Biochemist: An arginine on a target loop meets several binder residues at this site. The target is a DUF3108 domain-containing protein from a Planctomycetota bacterium, possibly just one domain.

Target sequence: MPEQQDEDLWYQVYLMQEGKHVHAGHFHVVRTRDADGHRVLDQQIIFHGPGVDHEARSRMVLERRGGRYMPISVRYTEPKLEARMSFEQGRIHATGAAESHDGSSVPDDAMPTYGIATLANTIYNQPEATLNFDAMVDSTGAMCGHDAKLVAKGMTRKTPFPTLDPLWEVLWLSNEGTRVQAFYFDDEGTLEQADWGGTAARLVQTEEDARPAKSKPAKA

Starting minibinder: SKEKLKEAYEYVEKIKKNAEKAIESGDKDEKENASSEIHFYLRLLRSSVIKLILSLDPDDPELKRYKEEFEKVAKEQRELLKKLR

The two are predicted to dock like this:
């Protein structure tokens, strides 16, 4: 059975404000396995702009059961905030910024938002496929999207950034059917682009390409 | 901080205006983009409010006001989302 390969991927993050694309940050995804064979996602996102500041790291451990990823634990950090959660038998055990939710019940289909693209990856190339989930805030364990759905739409060139080849589109729809985010995969299942609503990401080759250029040249 | 929260609320008002334009135009792409923007900025706003509340004294009399202000805005934005379907 093919398992997804370990990856170390860099993305440019753009603000998509007032019809303009401004390179405002970067997103880094390291995908590995732990000693038990569980999927480990270590993700860092940084972007800054008007009304939008975000700097965070999420390390999530996922177990695959019956073709679906289930969260086991998450450690979420920002410069002045840390939260840890573990998932067991429909409850979370939480410390740090999430401690007010310690012992709370969670739906069996709950997924912290940093794990949702990994759910989308399980259906991306199966047009019409759907996957129900409840979205959860990584930093607190609070639910933020009740009865959400991922929907595989087939291939498209209608993407946030120009593309030579069409990409496989998966939509995250709210329970009311409105688009929340969209994910765009190549034929290998690599996330090429994401539309997060007010921001978008596109895959690049290196960390240097992902980071926004400083306003002043360093090598003049 | 309180300044970042104010800035976030101001930008949510811009998003509301963009959503209203999309509703009036009826354009599918504009409506889909407006929906994603509302969801995105509500998540950021919620996070900012939570961080502010966590930084305050648990007995601070303003805690209830910050929570109520967010819930009012969230309710308004959910009504817009219904019109953006």
């Amino acid at each position: 059975m093919p398992e997804q390969q370990d990856e170390d991927l860099w993305y440019q993050v753009y603000l998509m404000q007032e019809g303009k694309h401004v390179h405002a940050g970067h997103f880094h995804v390291v995908r590995t396995r732990d000693a038990d064979g569980h999927r480990v996602l270590d993700q860092q996102i940084i972007f800054h702009g008007p009304g939008v500041d975000h700097e965070a790291r999420s390390r999530m451990v996922l177990e695959r059961r019956g073709g679906r990823y289930m969260p086991i634990s998450v450690r979420y950090t920002e410069p002045k905030l840390e939260a840890r959660m573990s998932f067991e038998q429909g409850r979370i055990h939480a410390t740090g910024a999430a401690e007010s939710h310690d012992g709370s019940s969670v739906p069996d289909d709950a997924m912290p938002t940093y794990g949702i693209a990994t759910l989308a990856n399980t259906i991306y190339n199966q047009p019409e496929a759907t996957l129900n989930f409840d979205a959860m805030v990584d930093s607190t364990g609070a639910m933020c999207g009740h009865d959400a759905k991922l929907v595989a739409k087939g291939m498209t060139r209608k993407t946030p950034f120009p593309t030579l080849d069409p990409l496989w589109e998966v939509l995250w729809l709210s329970n009311e059917g409105t688009r929340v985010q969209a994910f765009y995969f190549d034929d290998e299942g690599t996330l090429e682009q994401a539309d997060w609503g007010g921001t978008a990401a596109r895959l690049v080759q290196t960390e240097e390409d992902a980071r926004p250029a400083k306003s002043k040249p360093a090598k003049a | 901080s309180k300044e970042k929260l104010k800035e976030a609320y101001e930008y949510v008002e811009k998003i509301k205006k963009n959503a209203e334009k999309a509703i009036e135009s009826g354009d599918k792409d504009e409506k889909e983009n407006a929906s994603s923007e509302i969801h995105f900025y509500l998540r950021l706003l919620r996070s900012s409010v939570i961080k502010l509340i966590l930084s305050l004294d648990p007995d601070d009399p303003e805690l209830k006001r910050y929570k109520e202000e967010f819930e009012k805005v969230a309710k308004e934005q959910r009504e817009l989302l219904k019109k953006l379907r």

Structural biologist: That is Arg179, held by the binder's second helix, while the first helix lies along the target's Gly51 loop. All structures and effects here are computed, not measured.

Biochemist: Could the binder substitutions Ala8Gly and Phe40Leu cost it some predicted grip?

Structural biologist: Yes, the modelled grip loosens greatly. Phe40 rests against the target's Phe47, Val52 and Trp196 through Thr199; leucine keeps only Gly198 and Thr199, and the binder shifts. Glycine may also destabilize the first helix, so neither takes sole blame.

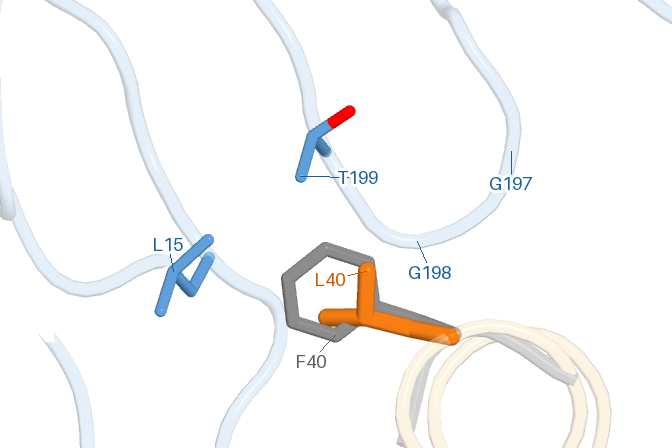
Phe40Leu near target Gly198 and Thr199, old binder overlaid on the new pose, with the old side chain gray, the new orange and target residues blue. Throughout, dashed lines are the polar contacts of just the one model drawn; the description keeps to bonds found in a majority of the models.

Biochemist: Is Tyr11His expected to increase affinity?

Structural biologist: No change is expected. Tyrosine touches and hydrogen-bonds to the target's Gln17, while histidine only grazes it, suggesting that contact contributes little.

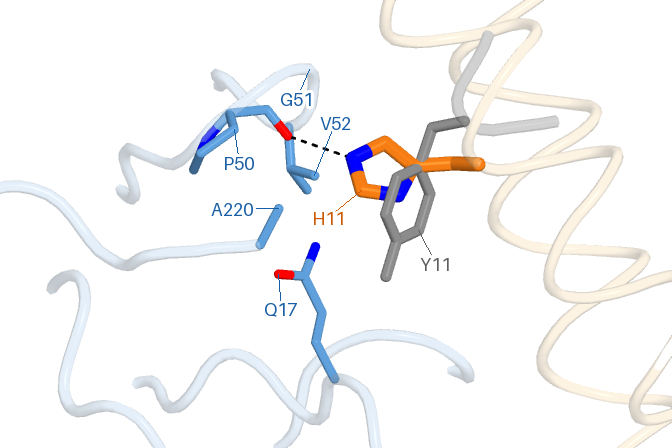
Tyr11His near target Gln17, Pro50 and Val52.

Biochemist: Does Glu32Asp favour or disfavour predicted binding?

Structural biologist: The model favours it, and this becomes the working design. The shorter aspartate keeps the packing and backbone hydrogen bond with target Arg179 but loses the salt bridge, so the contacts don't explain the gain.

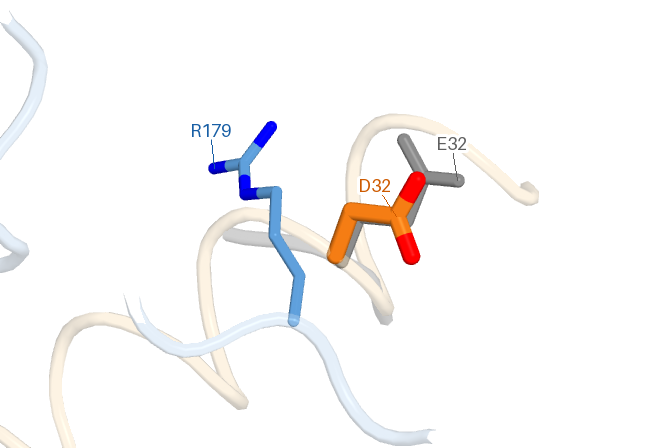
Glu32Asp beside target Arg179.

Biochemist: Before I order Lys28Arg, is it predicted to hurt binding?

Structural biologist: No, it's essentially neutral, and Lys28 stays. Neither positive side chain makes lasting contact with the target.

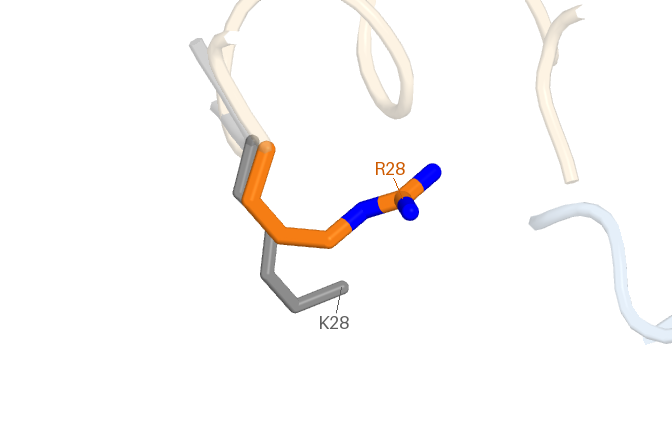
Lys28Arg, with no target residue close enough to draw.

Biochemist: Could Glu7Met with Ser35Trp weaken the modelled grip?

Structural biologist: Yes, sharply. The binder sits differently, with Met7 against target Leu164, whereas Glu7 hydrogen-bonds to the target's Gly51 backbone. Ser35 skims target Thr178 and Arg179, but tryptophan finds no steady partner. Its bulk may be responsible, though the pair isn't separated.

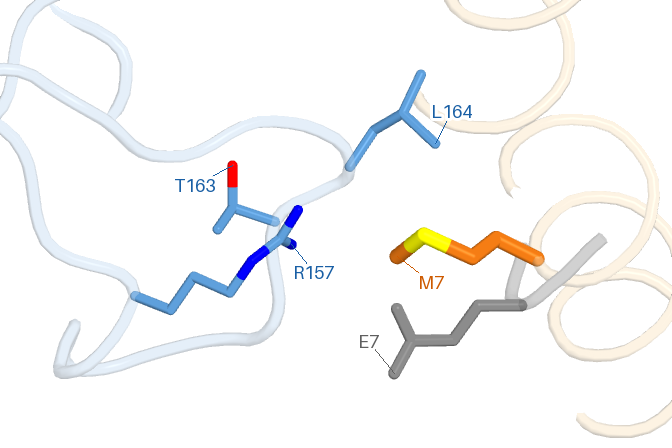
Glu7Met near target Leu164, with the old binder overlaid on the new pose.

Biochemist: Should we expect higher affinity from Lys4Gln with Arg43His?

Structural biologist: Yes, an increase is expected, and both enter the working design. Gln4 replaces a salt bridge to target Asp53 with a hydrogen bond. Arg43 only brushes the target around Trp196, whereas histidine settles against its Val137. Either could supply the gain.

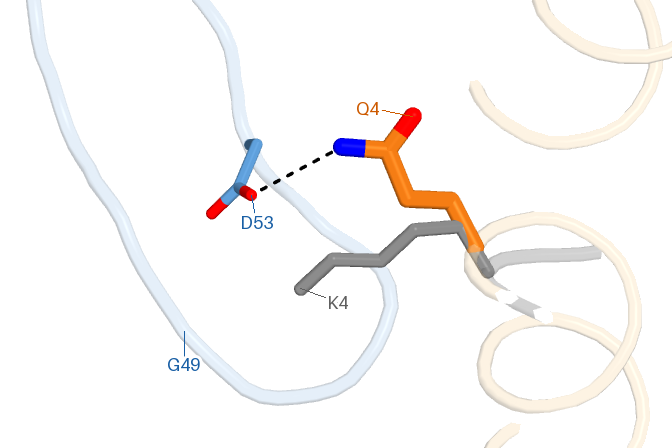
Lys4Gln near target Gly49 and Asp53.

Biochemist: Does the model favour Asp32Glu with Asn33Asp?

Structural biologist: It seems indifferent, so neither is kept. Both acids form salt bridges with target Arg179, where Asn33 offers a hydrogen bond. But Asp33 also approaches the target's negative Asp195, and repulsion may offset the attraction.

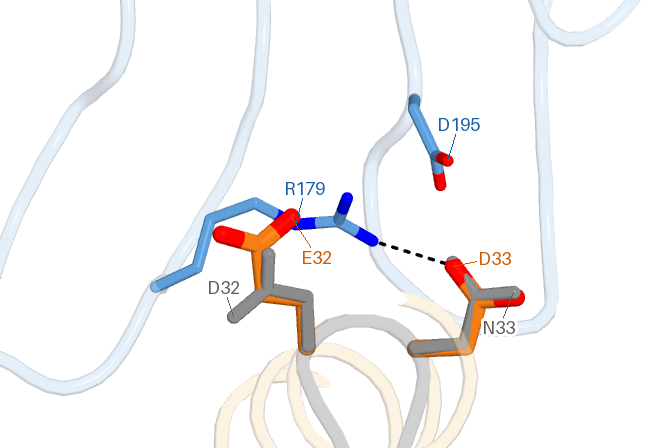
Asp32Glu and Asn33Asp near target Arg179 and Asp195.

Biochemist: Before Leu44Phe goes on the order sheet, does predicted binding suffer?

Structural biologist: No, it's about level, and Leu44 stays. The ring keeps leucine's contact with target Val52 and adds Phe47 and His54, while binder His43 leaves target Val137. There is apparently room, but no net reward.

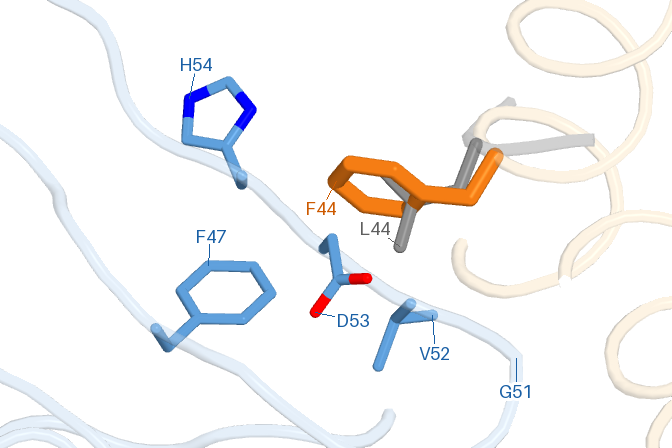
Leu44Phe near target Phe47, Val52 and His54.

Biochemist: Could Gln4Ala with His39Tyr cost some grip?

Structural biologist: No, the predicted grip stays as before, and we keep neither. Alanine gives up the hydrogen bond to target Asp53. Tyrosine preserves histidine's contacts with target Thr178 and Val180 and adds Arg179, so a loss and a gain may cancel.

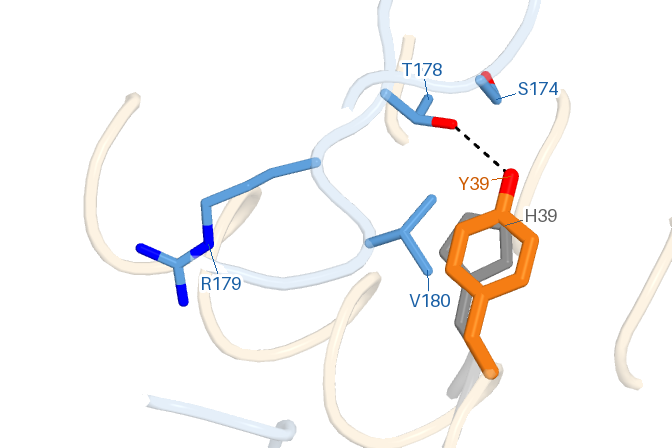
His39Tyr near target Thr178, Arg179 and Val180.

Biochemist: Are Glu7Ile and Ile50Arg expected to raise affinity?

Structural biologist: Yes, a rise is expected, and the working design takes both. Isoleucine lies against target Pro50 and Gly51, a largely nonpolar surface that glutamate only skims. Unlike Ile50, the long Arg50 reaches the target, touching Thr140 and hydrogen-bonding to Ala97's backbone. Binder Gln4 also gains bonds to the target's Gly49 and Gly51 backbone, though His43 leaves Val137. The credit can't be divided.

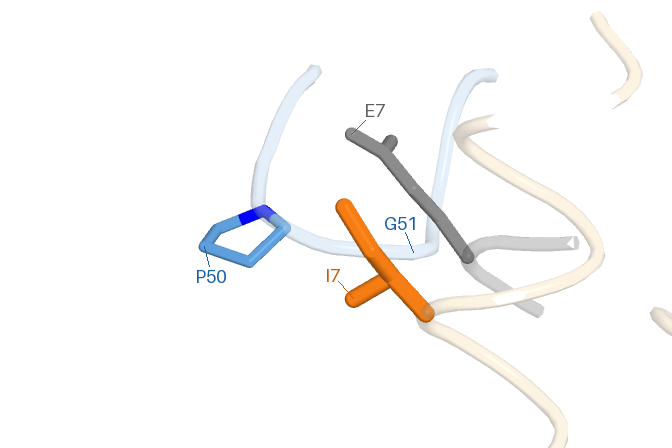
Glu7Ile beside target Pro50 and Gly51.

Biochemist: Do Ser36Asp and Arg50Met favour binding or disfavour it?

Structural biologist: The prediction strongly disfavours them, with no reliable placement of the binder. Ser36 hydrogen-bonds to target Arg179 and the backbone there and at Val180, where a larger, charged aspartate may not fit. Methionine also cannot make Arg50's hydrogen bond, so either may matter.

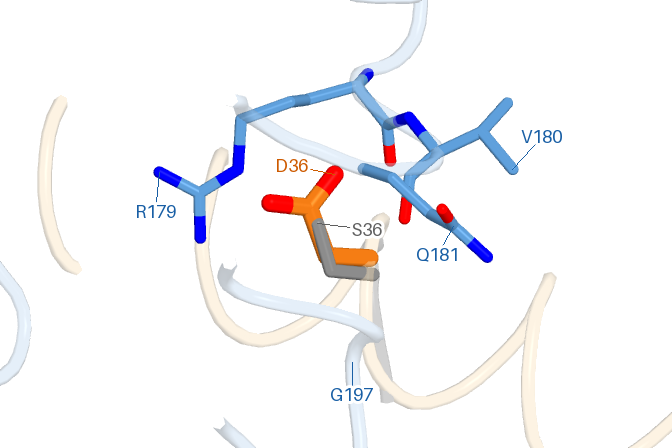
Ser36Asp near target Arg179 and Val180, with the variant overlaid on the earlier pose.

Biochemist: If I order Ala8Tyr with Leu44Ile, is binding predicted to suffer?

Structural biologist: Yes, badly. Ala8 sits against target Gly51, which tyrosine only grazes, and binder Gln4 loses hydrogen bonds nearby. Ile44 loses leucine's contact with target Val52. Crowding at one position or altered branching at the other could explain it.

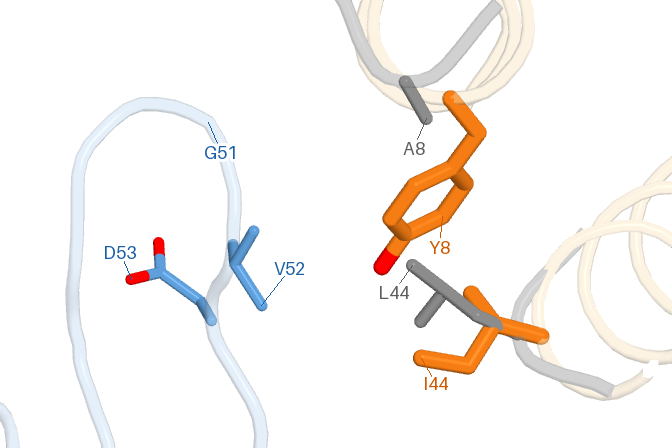
Ala8Tyr and Leu44Ile near target Gly51, Val52 and Asp53.

Biochemist: Could Tyr11Met loosen the grip?

Structural biologist: No, the computed grip holds, and we retain tyrosine. Methionine still touches target Gln17 but drops the packing and backbone hydrogen bond with Glu18. As with histidine, the position seems forgiving.

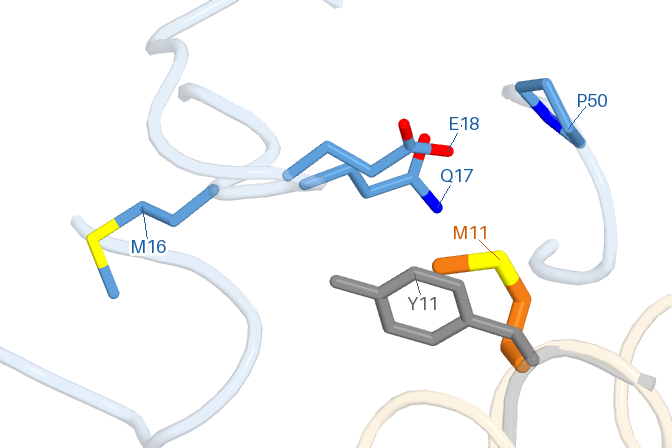
Tyr11Met near target Gln17 and Glu18.

Biochemist: Is affinity expected to rise with Leu81Asp?

Structural biologist: No, a large decrease is expected. Leu81, in the third helix, leans on target Thr178. Aspartate loses that contact, the binder shifts, and its Gln4 loses backbone bonds to the target. A charge probably suits this packing role poorly.

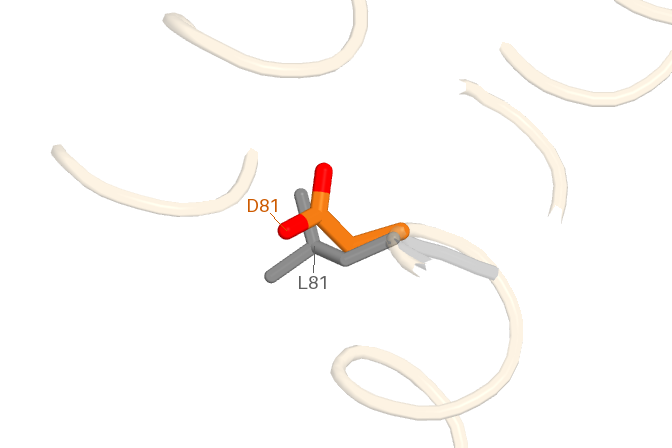
Leu81Asp, with the old binder overlaid on the new pose and no target residue close enough to draw.

Biochemist: Which way does Leu84His move predicted binding?

Structural biologist: Strongly downward, and the binder shifts again. Leu84 hardly reaches target Thr178 and histidine makes no steady contact, which explains little. Perhaps leucine supports the binder's own helix packing.

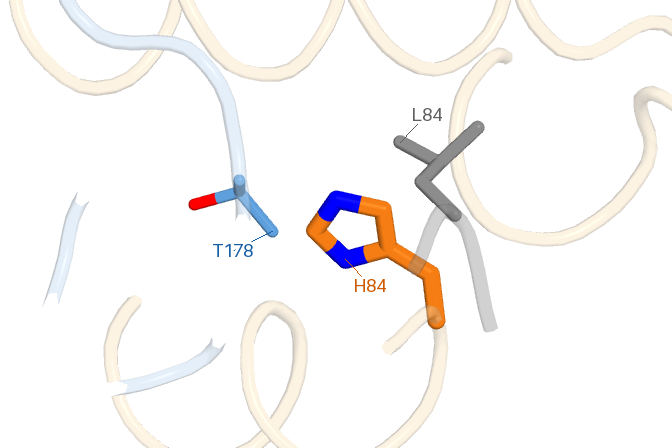
Leu84His near target Thr178.

Biochemist: Before I order Ile7Trp, does it hurt modelled binding?

Structural biologist: Yes, it suffers. Tryptophan keeps target Pro50 but loses Gly51, as does the binder's neighbouring Ala8. The large ring may hold the helix off that loop.

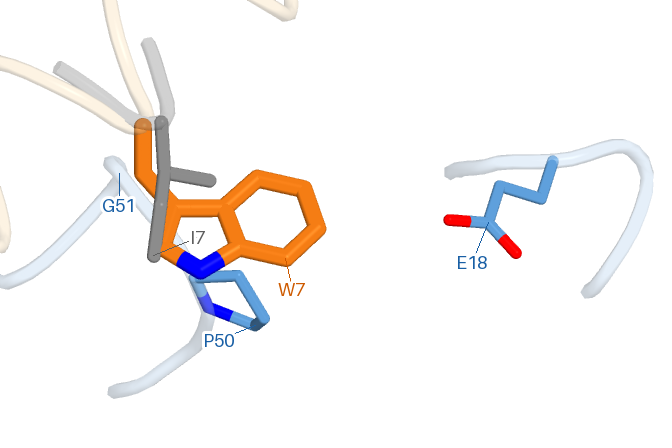
Ile7Trp near target Glu18, Pro50 and Gly51.

Biochemist: Could Ala8Lys with Asn33Ile cost some grip?

Structural biologist: Yes, a great deal in the prediction, which yields no trustworthy arrangement. Lysine may crowd target Gly51 where alanine fits, and isoleucine cannot reproduce Asn33's hydrogen bond to target Arg179. Both explanations are tentative.

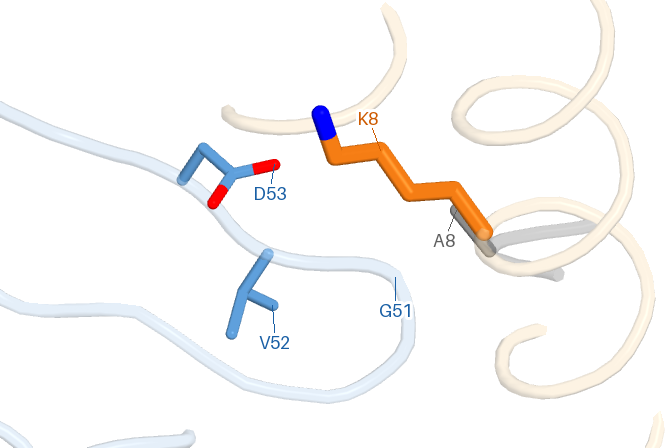
Ala8Lys near target Gly51, with the variant overlaid on the earlier pose.

Biochemist: Is Asp32Glu with His39Tyr expected to increase affinity?

Structural biologist: No, a steep decrease is expected, with the binder's position uncertain. Asp32 contacts target Arg179, and His39 contacts Thr178 and Val180. Each substitution appears in a neutral pair on an earlier working design, so context may matter; the contacts offer no explanation.

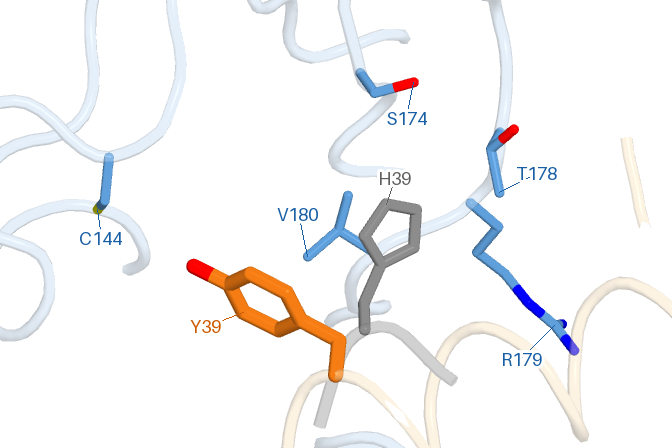
His39Tyr near target Thr178, Arg179 and Val180.

Biochemist: Which design comes out best overall?

Structural biologist: The one carrying Lys4Gln, Glu7Ile, Glu32Asp, Arg43His and Ile50Arg. It is predicted to bind far better than the start, with a confidently modelled interface.

Final sequence: SKEQLKIAYEYVEKIKKNAEKAIESGDKDEKDNASSEIHFYLHLLRSSVRKLILSLDPDDPELKRYKEEFEKVAKEQRELLKKLR

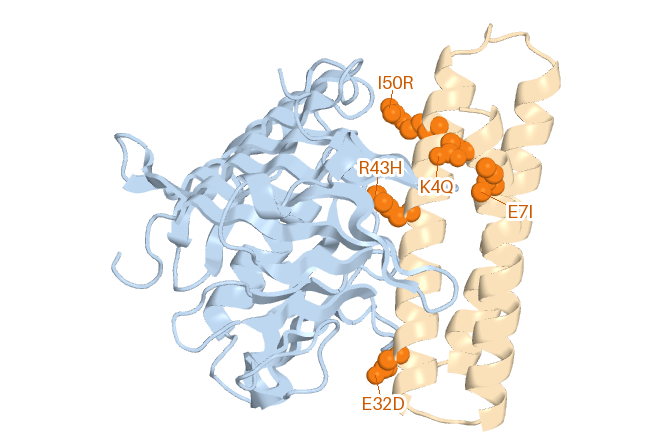
The final complex, target pale blue and binder pale orange, with side chains that differ from the start as orange spheres.

Biochemist: What does this target want from a binder?

Structural biologist: The predictions favour compact polar residues, Asp32, Asn33 and Ser36, around the target's Arg179, with His39 beside Thr178. They favour aromatic Phe40 over the target's Phe47 and Gly197 to Thr199, and leucine or phenylalanine at 44 against its Val52. The target's Gly51 loop suits the binder's hydrogen-bonding Gln4, medium-sized nonpolar Ile7 and small Ala8, while Arg50 reaches the target's Ala97 backbone. Several of these preferences rest on paired substitutions.

Binder positions 11 and 28 look tolerant, and extra salt bridges bring no dependable gain. The clearest things to avoid are tryptophan at 7 and polar replacements for Leu81 or Leu84. Less certainly, the predictions argue against replacing Ala8, shrinking Phe40, tryptophan at 35, aspartate at 36, isoleucine at 33 or 44, and combining Glu32 with Tyr39.